Side-chain swaps in a minibinder against a sigma-70 domain protein

The target was an RNA polymerase sigma-70 domain-containing protein from Peptostreptococcaceae.

Target sequence: MVDITFVNKAGEMTLNSSKIEDILKMMADFEYVKDITDSIKQNNIMVFDCKLDKSAFKYEEPDGEFYDDIEVDEDYFQVMFEDIKEYIKDVCDHIEDDFREEYKYDSIRVHSEIYNLDETFTEVSFVMSISFKDIKRLELMDLTKLVAKRQLEGSSKYFN

Starting binder sequence: MTKKKIFRIILRMQRIIRFIFRLLFLMESKKKNGKKISPKQYRFFSYLLSKYLEEYEELAEELE

Computed backbone of the complex, before any changes:
């Protein structure tokens, strides 16, 4: 866990990444959120490894016959993939707006990169970065992509 | 009902509407391109549309 300190409109504020982890768990349909901020050693940026709860994919499916039909129809998989990408973006935008209001700091930015999503839609994992400094969105995106790549390589070997 | 819960309900409803439109556009695109939707796929897509519309109505009632 990491403490970060920044100056907002009301003065100096200190936030703990473990407390932010707990808040994030209540803000969306996550199966889990894990604080991985220590792994990146960046000032005033928090990073979380996230997995969507299965309720976020409320696609009722009949037996295995449905997946056989879906395997033949790549267009439907694209529909589902775009839906999940937009949901995660909406969650990030909501968190960003909420945190800007709560912590009175308009430079807060939230960005996510999906690193585990396949055609079976059994798991959706992504890295979420939250910046508490005036950083360019492209720079935050590049950091988030780097972390997501590392999570994919490490997570696939040791995760059940 | 809290503002947080209302916001989550609205976001869910917006997501449902976008998904319904994408699915309808997929079905129309297949029709225009001369591709046939199998009876099994048609039943499944119709089922999904029905389930999402049902959820949308339930969420709308919660906003009341």
């Amino acid at each position: 866990m990491v403490d970060i300190t920044f100056v907002n409109k009301a003065g100096e504020m200190t936030l703990n990444s473990s407390k932010i982890e707990d808040i994030l768990k209540m803000m969306a349909d996550f199966e889990y959120v894990k604080d991985i901020t220590d792994s990146i050693k960046q000032n005033n940026i928090m990073v979380f490894d996230c997995k969507l709860d299965k309720s976020a994919f409320k696609y009722e499916e009949p037996d295995g016959e449905f997946y056989d039909d879906i395997e033949v129809d790549e267009d439907y998989f694209q529909v589902m993939f775009e839906d999940i990408k937009e949901y995660i973006k909406d969650v990030c935008d909501h968190i960003e707006d909420d945190f800007r209001e709560e912590y009175k700091y308009d430079s807060i930015r939230v960005h996510s990169e999906i690193y585990n999503l396949d055609e079976t839609f059994t798991e959706v994992s992504f890295v979420m970065s939250i910046s508490f400094k005036d950083i360019k969105r492209l720079e935050l995106m590049d950091l988030t992509k780097l972390v997501a790549k590392r999570q994919l390589e490490g997570s696939s070997k040791y995760f059940n | 009902m809290t503002k947080k819960k209302i916001f989550r309900i609205i976001l869910r409803m917006q997501r449902i509407i976008r998904f319904i439109f994408r699915l309808l556009f997929l079905m129309e695109s297949k029709k225009k391109n001369g591709k046939k939707i199998s009876p099994k796929q048609y039943r499944f897509f119709s089922y999904l549309l029905s389930k999402y519309l049902e959820e949308y109505e339930e969420l709308a009632e919660e906003l009341e």

All structures and binding outcomes were computed predictions, and none was checked by experiment.

Round 1. Predicted binding strength for the K4Y variant was higher than for the starting design. K4, in the binder's first helix, had no lasting contact with the target, whereas Y4 lay against target M26 and M27. An aromatic ring probably suited these methionines better than a charged side chain. Nearby, binder F7 reached target M27 and binder K3 formed salt bridges with target D98 and E102, although binder Q41 lost its hydrogen bond to target D73. The swap was carried forward.

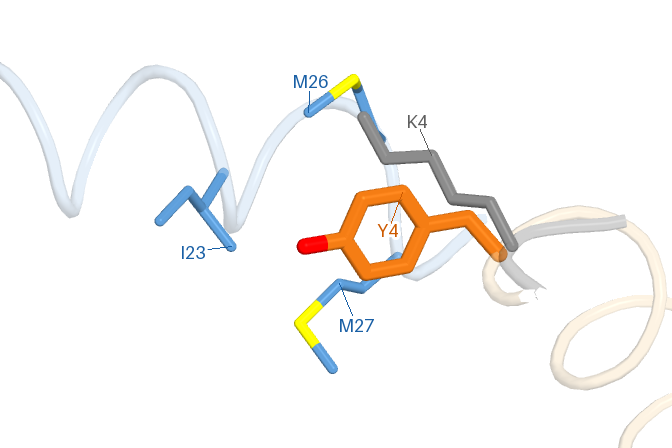
K4Y beside target I23, M26 and M27, with the old binder laid onto the new pose, the old side chain gray, the new one orange and target residues blue. Only one of the repeated predictions is pictured each time, with dashes for its possible hydrogen bonds; the text counts only contacts that most of the models share.

Round 2. The R8K/R15Q mutant was expected to bind more avidly than the best design so far. In the first helix, K8 retained the arginine's packing against target M27 and A28 and its salt bridge with D29, but not its hydrogen bond to the A28 backbone. Binder Q15 preserved the hydrogen bond to the target A56 backbone and the contacts with D83 and Y87, while a hydrogen bond replaced the D83 salt bridge. Smaller side chains may have fitted more easily, but the contacts did not clearly explain the gain. Both swaps were kept.

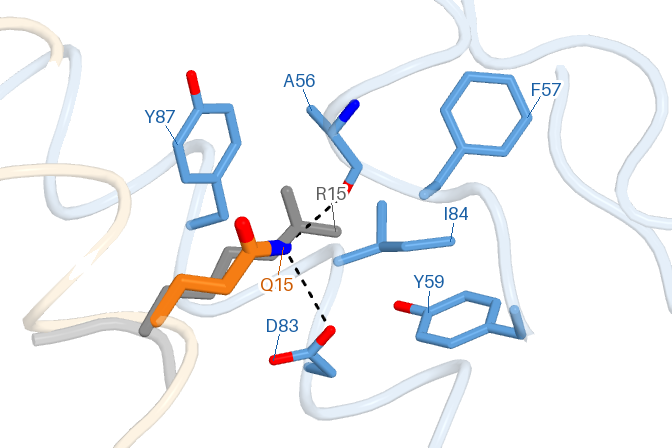
R15Q among target A56, Y59, D83 and Y87.

Round 3. When F19Y was modeled, the complex was greatly destabilized relative to the best design so far. F19, midway along the first helix, rested against target Y59, V79 and D83, while Y19 touched M80 and D83. Binder R22 gained a salt bridge with target D83, but binder K51 lost its own with target E60. The added hydroxyl may have been hard to accommodate in this partly nonpolar site. F19 was retained.

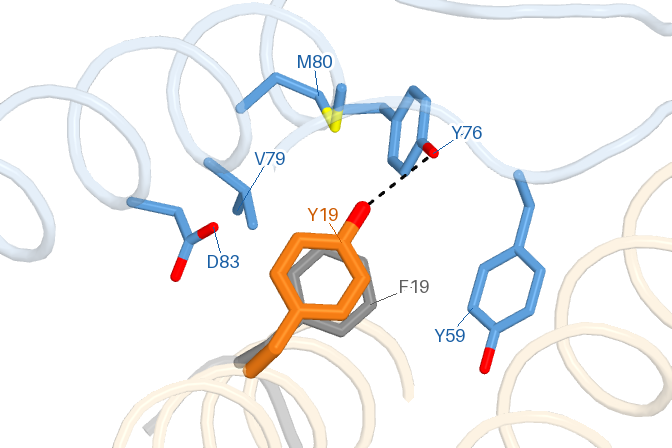
F19Y among target Y59, V79, M80 and D83.

Round 4. K8D with R12L appeared to impair predicted binding severely, and the pair was dropped. Binder K8 had paired with target D29, while R12, a helical turn away, only grazed target S55 and A56. The variant could not be placed reliably on the target, so its contacts were unknown. Repulsion between the new aspartate and target D29 was plausible, as was a cost of removing positive charge opposite an acidic surface.

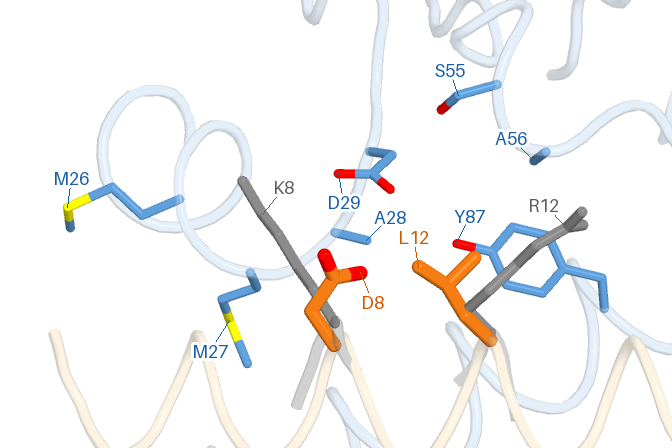
K8D and R12L with target M27, A28, D29, S55 and A56.

Round 5. Computed binding strength for the L23F variant was lower than for the best design so far. Leucine and phenylalanine alike leaned on target Y76 from the first helix. In the second helix, binder Y52 gained a hydrogen bond to the target E60 backbone, but F44 lost contact with target E61 and K51 lost its salt bridge with target E60. The extra bulk may have disturbed that neighboring helix. L23 stayed.

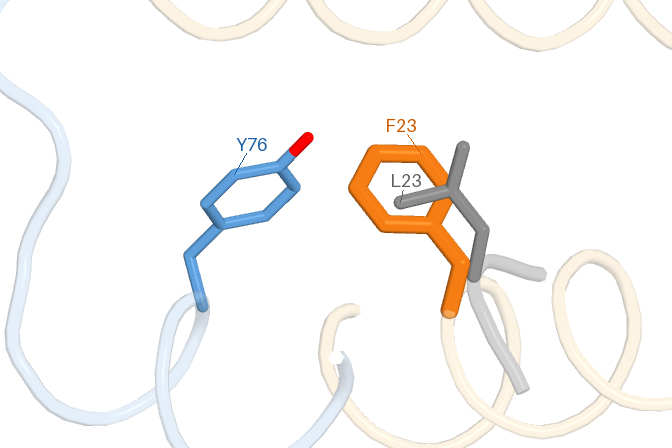
L23F beside target Y76.

Round 6. The F7W mutant was expected to bind about as well as the best design so far. Binder F7 contacted target M27 and D98, and the larger W7 lay against H94 instead. One patch of packing seemed to compensate for the other, and the swap was not adopted.

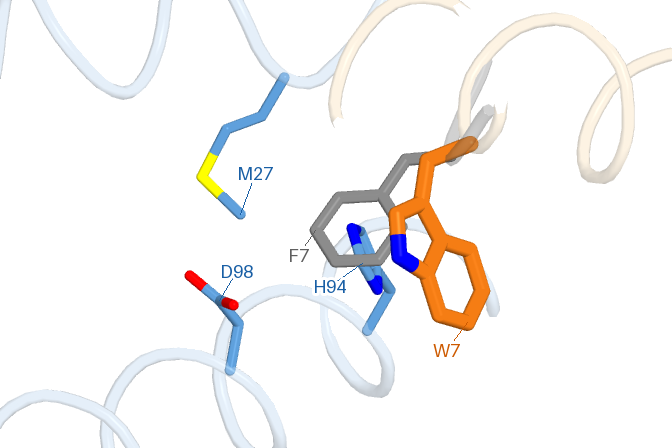
F7W with target M27, H94 and D98.

Round 7. When L11F and K51H were modeled together, the complex was strongly destabilized. L11 in the first helix had nestled against target D90, V91 and H94, and K51 in the second had formed a salt bridge with target E60. No dependable bound arrangement emerged for the variant. Phenylalanine may have crowded the leucine's site, and a mostly neutral histidine would replace lysine's charge poorly, but the effects could not be separated. Neither swap was kept.

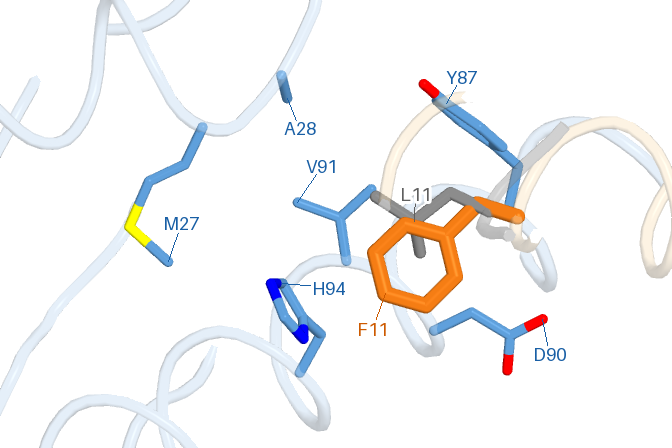
L11F with target Y87, D90, V91 and H94.

Round 8. I10Y with F19Q appeared to impair modeled binding greatly, and both were discarded. Binder I10 had only brushed target H94, whereas F19 had been seated against target Y59, V79 and D83. The variant's position on the target was too uncertain to assign contacts. A need for a nonpolar ring at position 19 would agree with round 3, although the bulkier residue at position 10 could also have contributed.

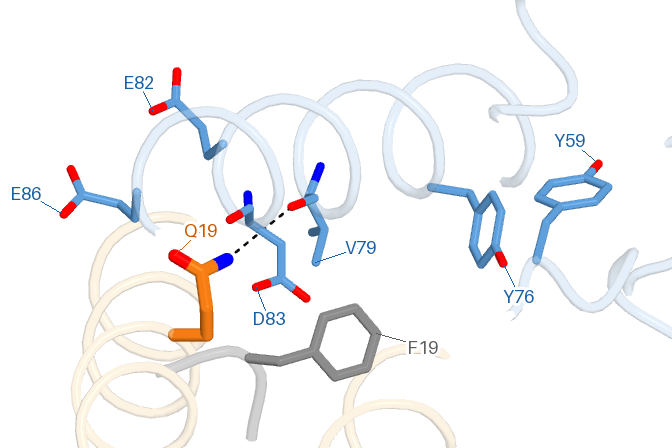
F19Q with target Y59, Y76, V79 and D83.

Round 9. Predicted binding strength for the K8S/R22E variant was lower than for the best design so far. Binder S8 gave up the lysine's packing and salt bridge, and merely skimmed target D29 and Y87. Binder R22 had lain along target V79 and E82 and paired with E86, but E22 put a negative charge beside that glutamate. The binder shifted, and its K3 lost the salt bridge with target D98. Poorer charge matching along the first helix was a likely cause, and the pair was rejected.

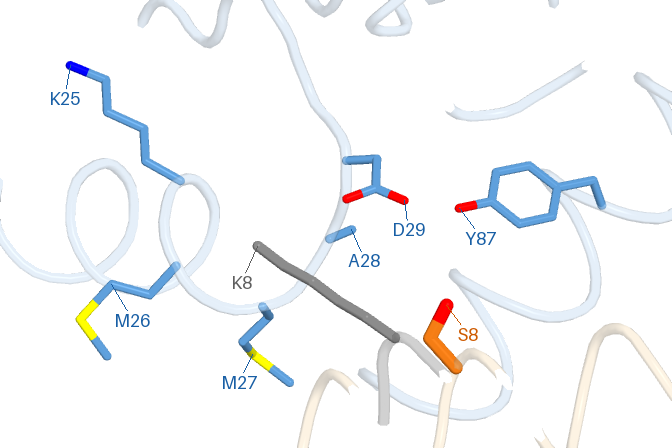
K8S with target M27, A28, D29 and Y87.

Round 10. The Y4Q/Q15R mutant was expected to bind less avidly than the best design so far. Binder Q4 still touched target M26 but no longer M27. The restored R15 recovered its salt bridge with target D83, while binder L11 and R18 lost packing against target H94 and E86, respectively. The result was consistent with rounds 1 and 2, though it isolated neither swap. Y4 and Q15 remained.

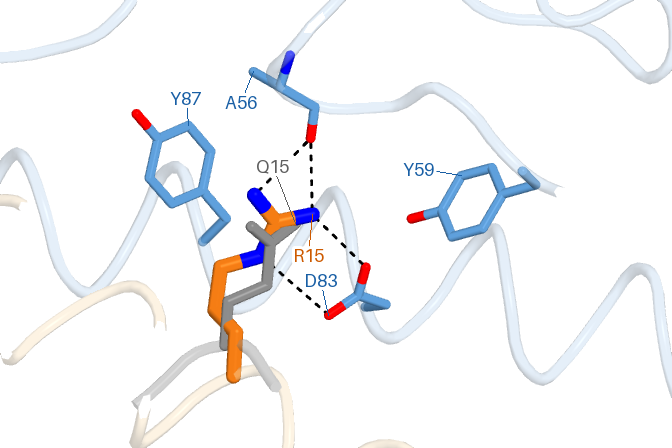
Q15R among target A56, Y59, D83 and Y87.

Round 11. When K3N was modeled, the complex was severely destabilized. K3, near the start of the first helix, had formed salt bridges with target D98 and E102, and the asparagine variant yielded no trustworthy placement. Because the swap came alone, it suggested that a long, positive side chain helped anchor this end of the binder. K3 was retained.

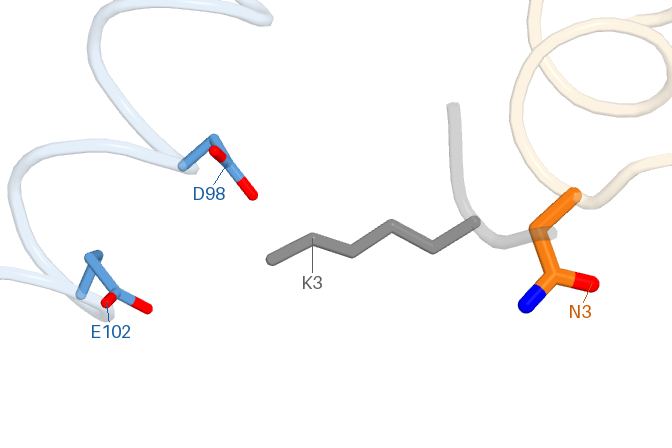
K3N with target D98 and E102.

Round 12. I10G with Q15N appeared to impair predicted binding, and the pair was set aside. Binder G10 lost the isoleucine's marginal contact with target H94. Binder N15 still met target Y87, but lacked the glutamine's hydrogen bonds to the target A56 backbone and D83. Asparagine was probably too short to span that site, and glycine may also have loosened the first helix.

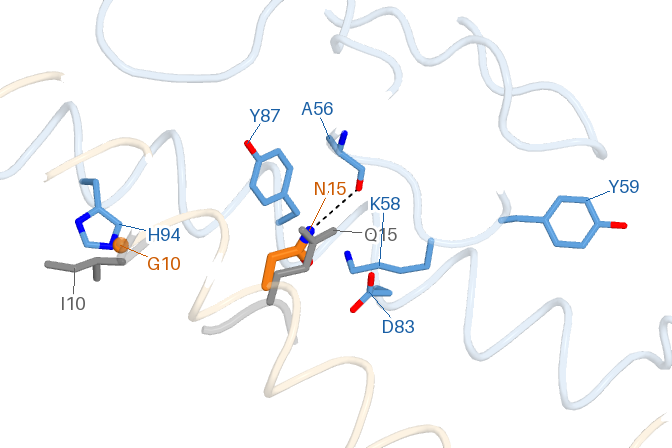
Q15N and I10G with target A56, D83, Y87 and H94.

Round 13. Modeled binding strength for the Y4L/L48A variant was lower than for the best design so far. Like the tyrosine, binder L4 touched target M26 and M27. In the second helix, L48 had contacted target Y76, whereas A48 contacted target E60, and binder K51 lost its salt bridge there. Reduced nonpolar cover of Y76 was one possible cause, and loss of the ring at binder position 4 another. Neither swap was kept.

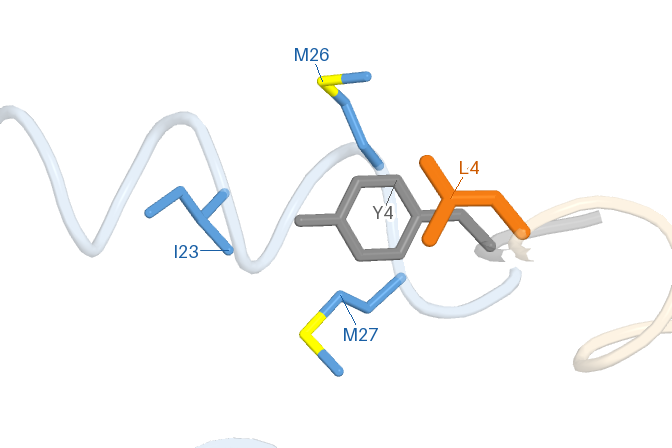
Y4L beside target I23, M26 and M27.

Round 14. The K8W/K51H mutant was expected to bind far less avidly than the best design so far. Binder W8 spread over target M27, A28 and D29 without the lysine's salt bridge. Binder H51 made only glancing contact with target K58 and E60, where K51 had formed an ion pair with the glutamate. Ring packing apparently could not replace charge pairing, and both lysines stayed.

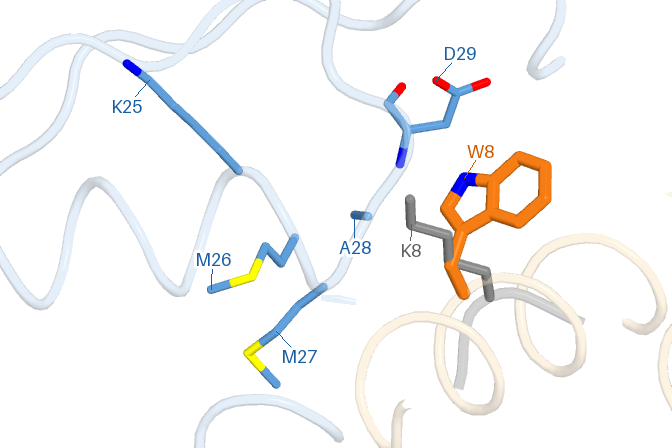
K8W with target M27, A28 and D29.

Round 15. When F7N and L23W were modeled together, the complex was greatly destabilized. Binder N7 exchanged the ring's contacts with target M27 and D98 for packing and a hydrogen bond at H94. Binder W23 extended beyond target Y76 to D75 and V79, but binder L26 lost target V79 and binder K30 lost its salt bridge with target D73. As in round 5, bulk at position 23 may have displaced neighbors, although F7N could have shared the responsibility. Both were dropped.

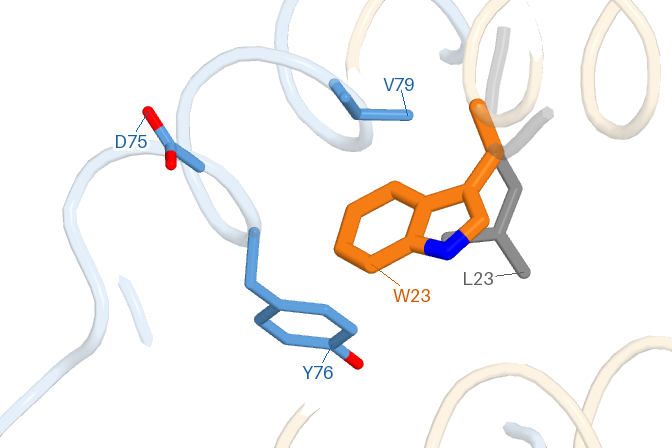
L23W beside target D75, Y76 and V79.

Round 16. F7I with F45R appeared to impair computed binding, and the pair was not adopted. Binder I7 touched target H94 in place of M27 and D98. In the second helix, R45 traded the phenylalanine's packing against target Y76 for a salt bridge with D73. A similar move to H94 had been tolerated in round 6, which hinted that the lost Y76 contact mattered, but isoleucine need not behave like tryptophan.

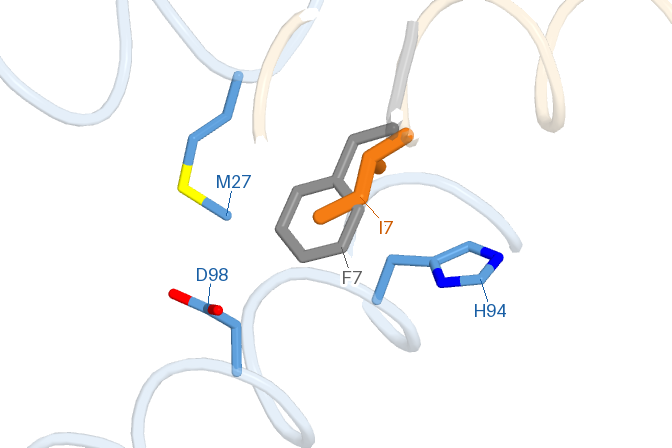
F7I with target M27, H94 and D98.

Round 17. Predicted binding strength for the K8Y/K30S variant was lower than for the best design so far. Binder Y8 stayed against target M27 and A28 and hydrogen bonded to the M27 backbone, but had no salt bridge with D29. In the binder's loop, K30 had paired with target D73 and D75, while S30 made no persistent contact. The binder shifted as in round 9, possibly because charged anchors had been removed. Neither swap was kept.

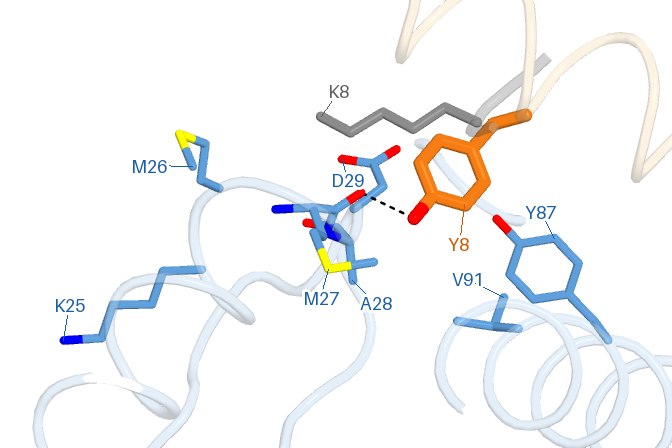
K8Y with target M27, A28, D29 and Y87.

Round 18. The Q41R/Y47G mutant was expected to bind more avidly than the best design so far. In the second helix, Q41 had scarcely reached target D73. R41 formed a salt bridge with it, lay along target P62 and D69, and hydrogen bonded to the D63 backbone. Binder G47 gave up the tyrosine's contacts with target E60 and F66. In the binder's loop, K30 lost its salt bridges, while K31 and K32 engaged target D68 and E71, respectively. Arginine's reach into this acidic region plausibly helped, although its effect was not separated from that of Y47G. Both swaps were kept.

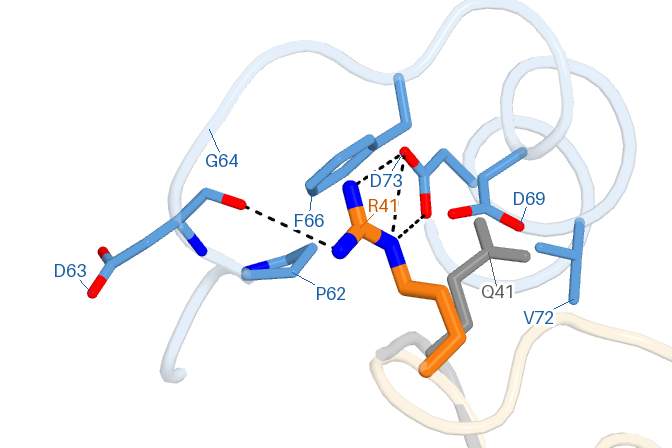
Q41R among target P62, D63, D69 and D73.

The best design overall carried K4Y, R8K, R15Q, Q41R and Y47G. It was predicted to bind far better than the starting design, and its interface was modeled with confidence.

Final binder sequence: MTKYKIFKIILRMQQIIRFIFRLLFLMESKKKNGKKISPKRYRFFSGLLSKYLEEYEELAEELE

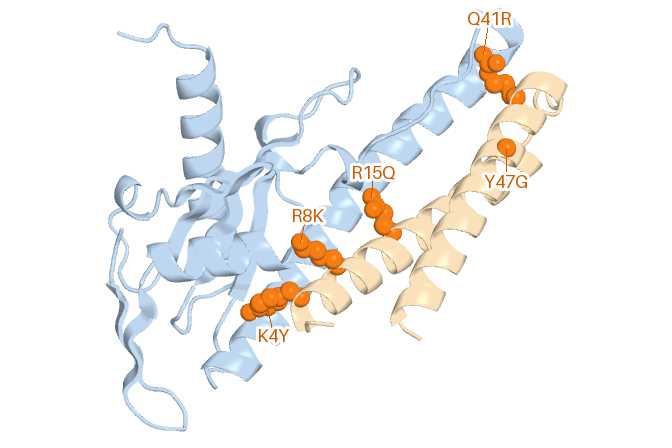
The whole final complex, with the target pale blue, the binder pale orange and side chains that differ from the start as orange spheres.

Overall, the predictions favored long, positive side chains opposite the target's acidic residues. Binder K3 paired with target D98 and E102, K8 with target D29, R18 and R22 with target E86, R41 with target D73, and K51 with target E60. Of these, only K3 was tested alone, and R18 was never varied. Glutamine appeared suitable at binder position 15, where it linked the target A56 backbone to D83.

The favored nonpolar contacts were an aromatic ring at binder position 4 against target M26 and M27, phenylalanine or tryptophan at position 7, leucine at 11 against target V91, and phenylalanine at 19 against target Y59 and V79. Binder L23, L26, F44, F45 and L48 gathered around target Y76. The clearest changes to avoid were asparagine at binder position 3, an added hydroxyl at 19 and extra bulk at 23. Less directly, predictions for paired swaps argued against removing positive charge at 8, 22 or 51, enlarging 11, shortening the glutamine at 15, or giving up nonpolar packing at 45 or 48.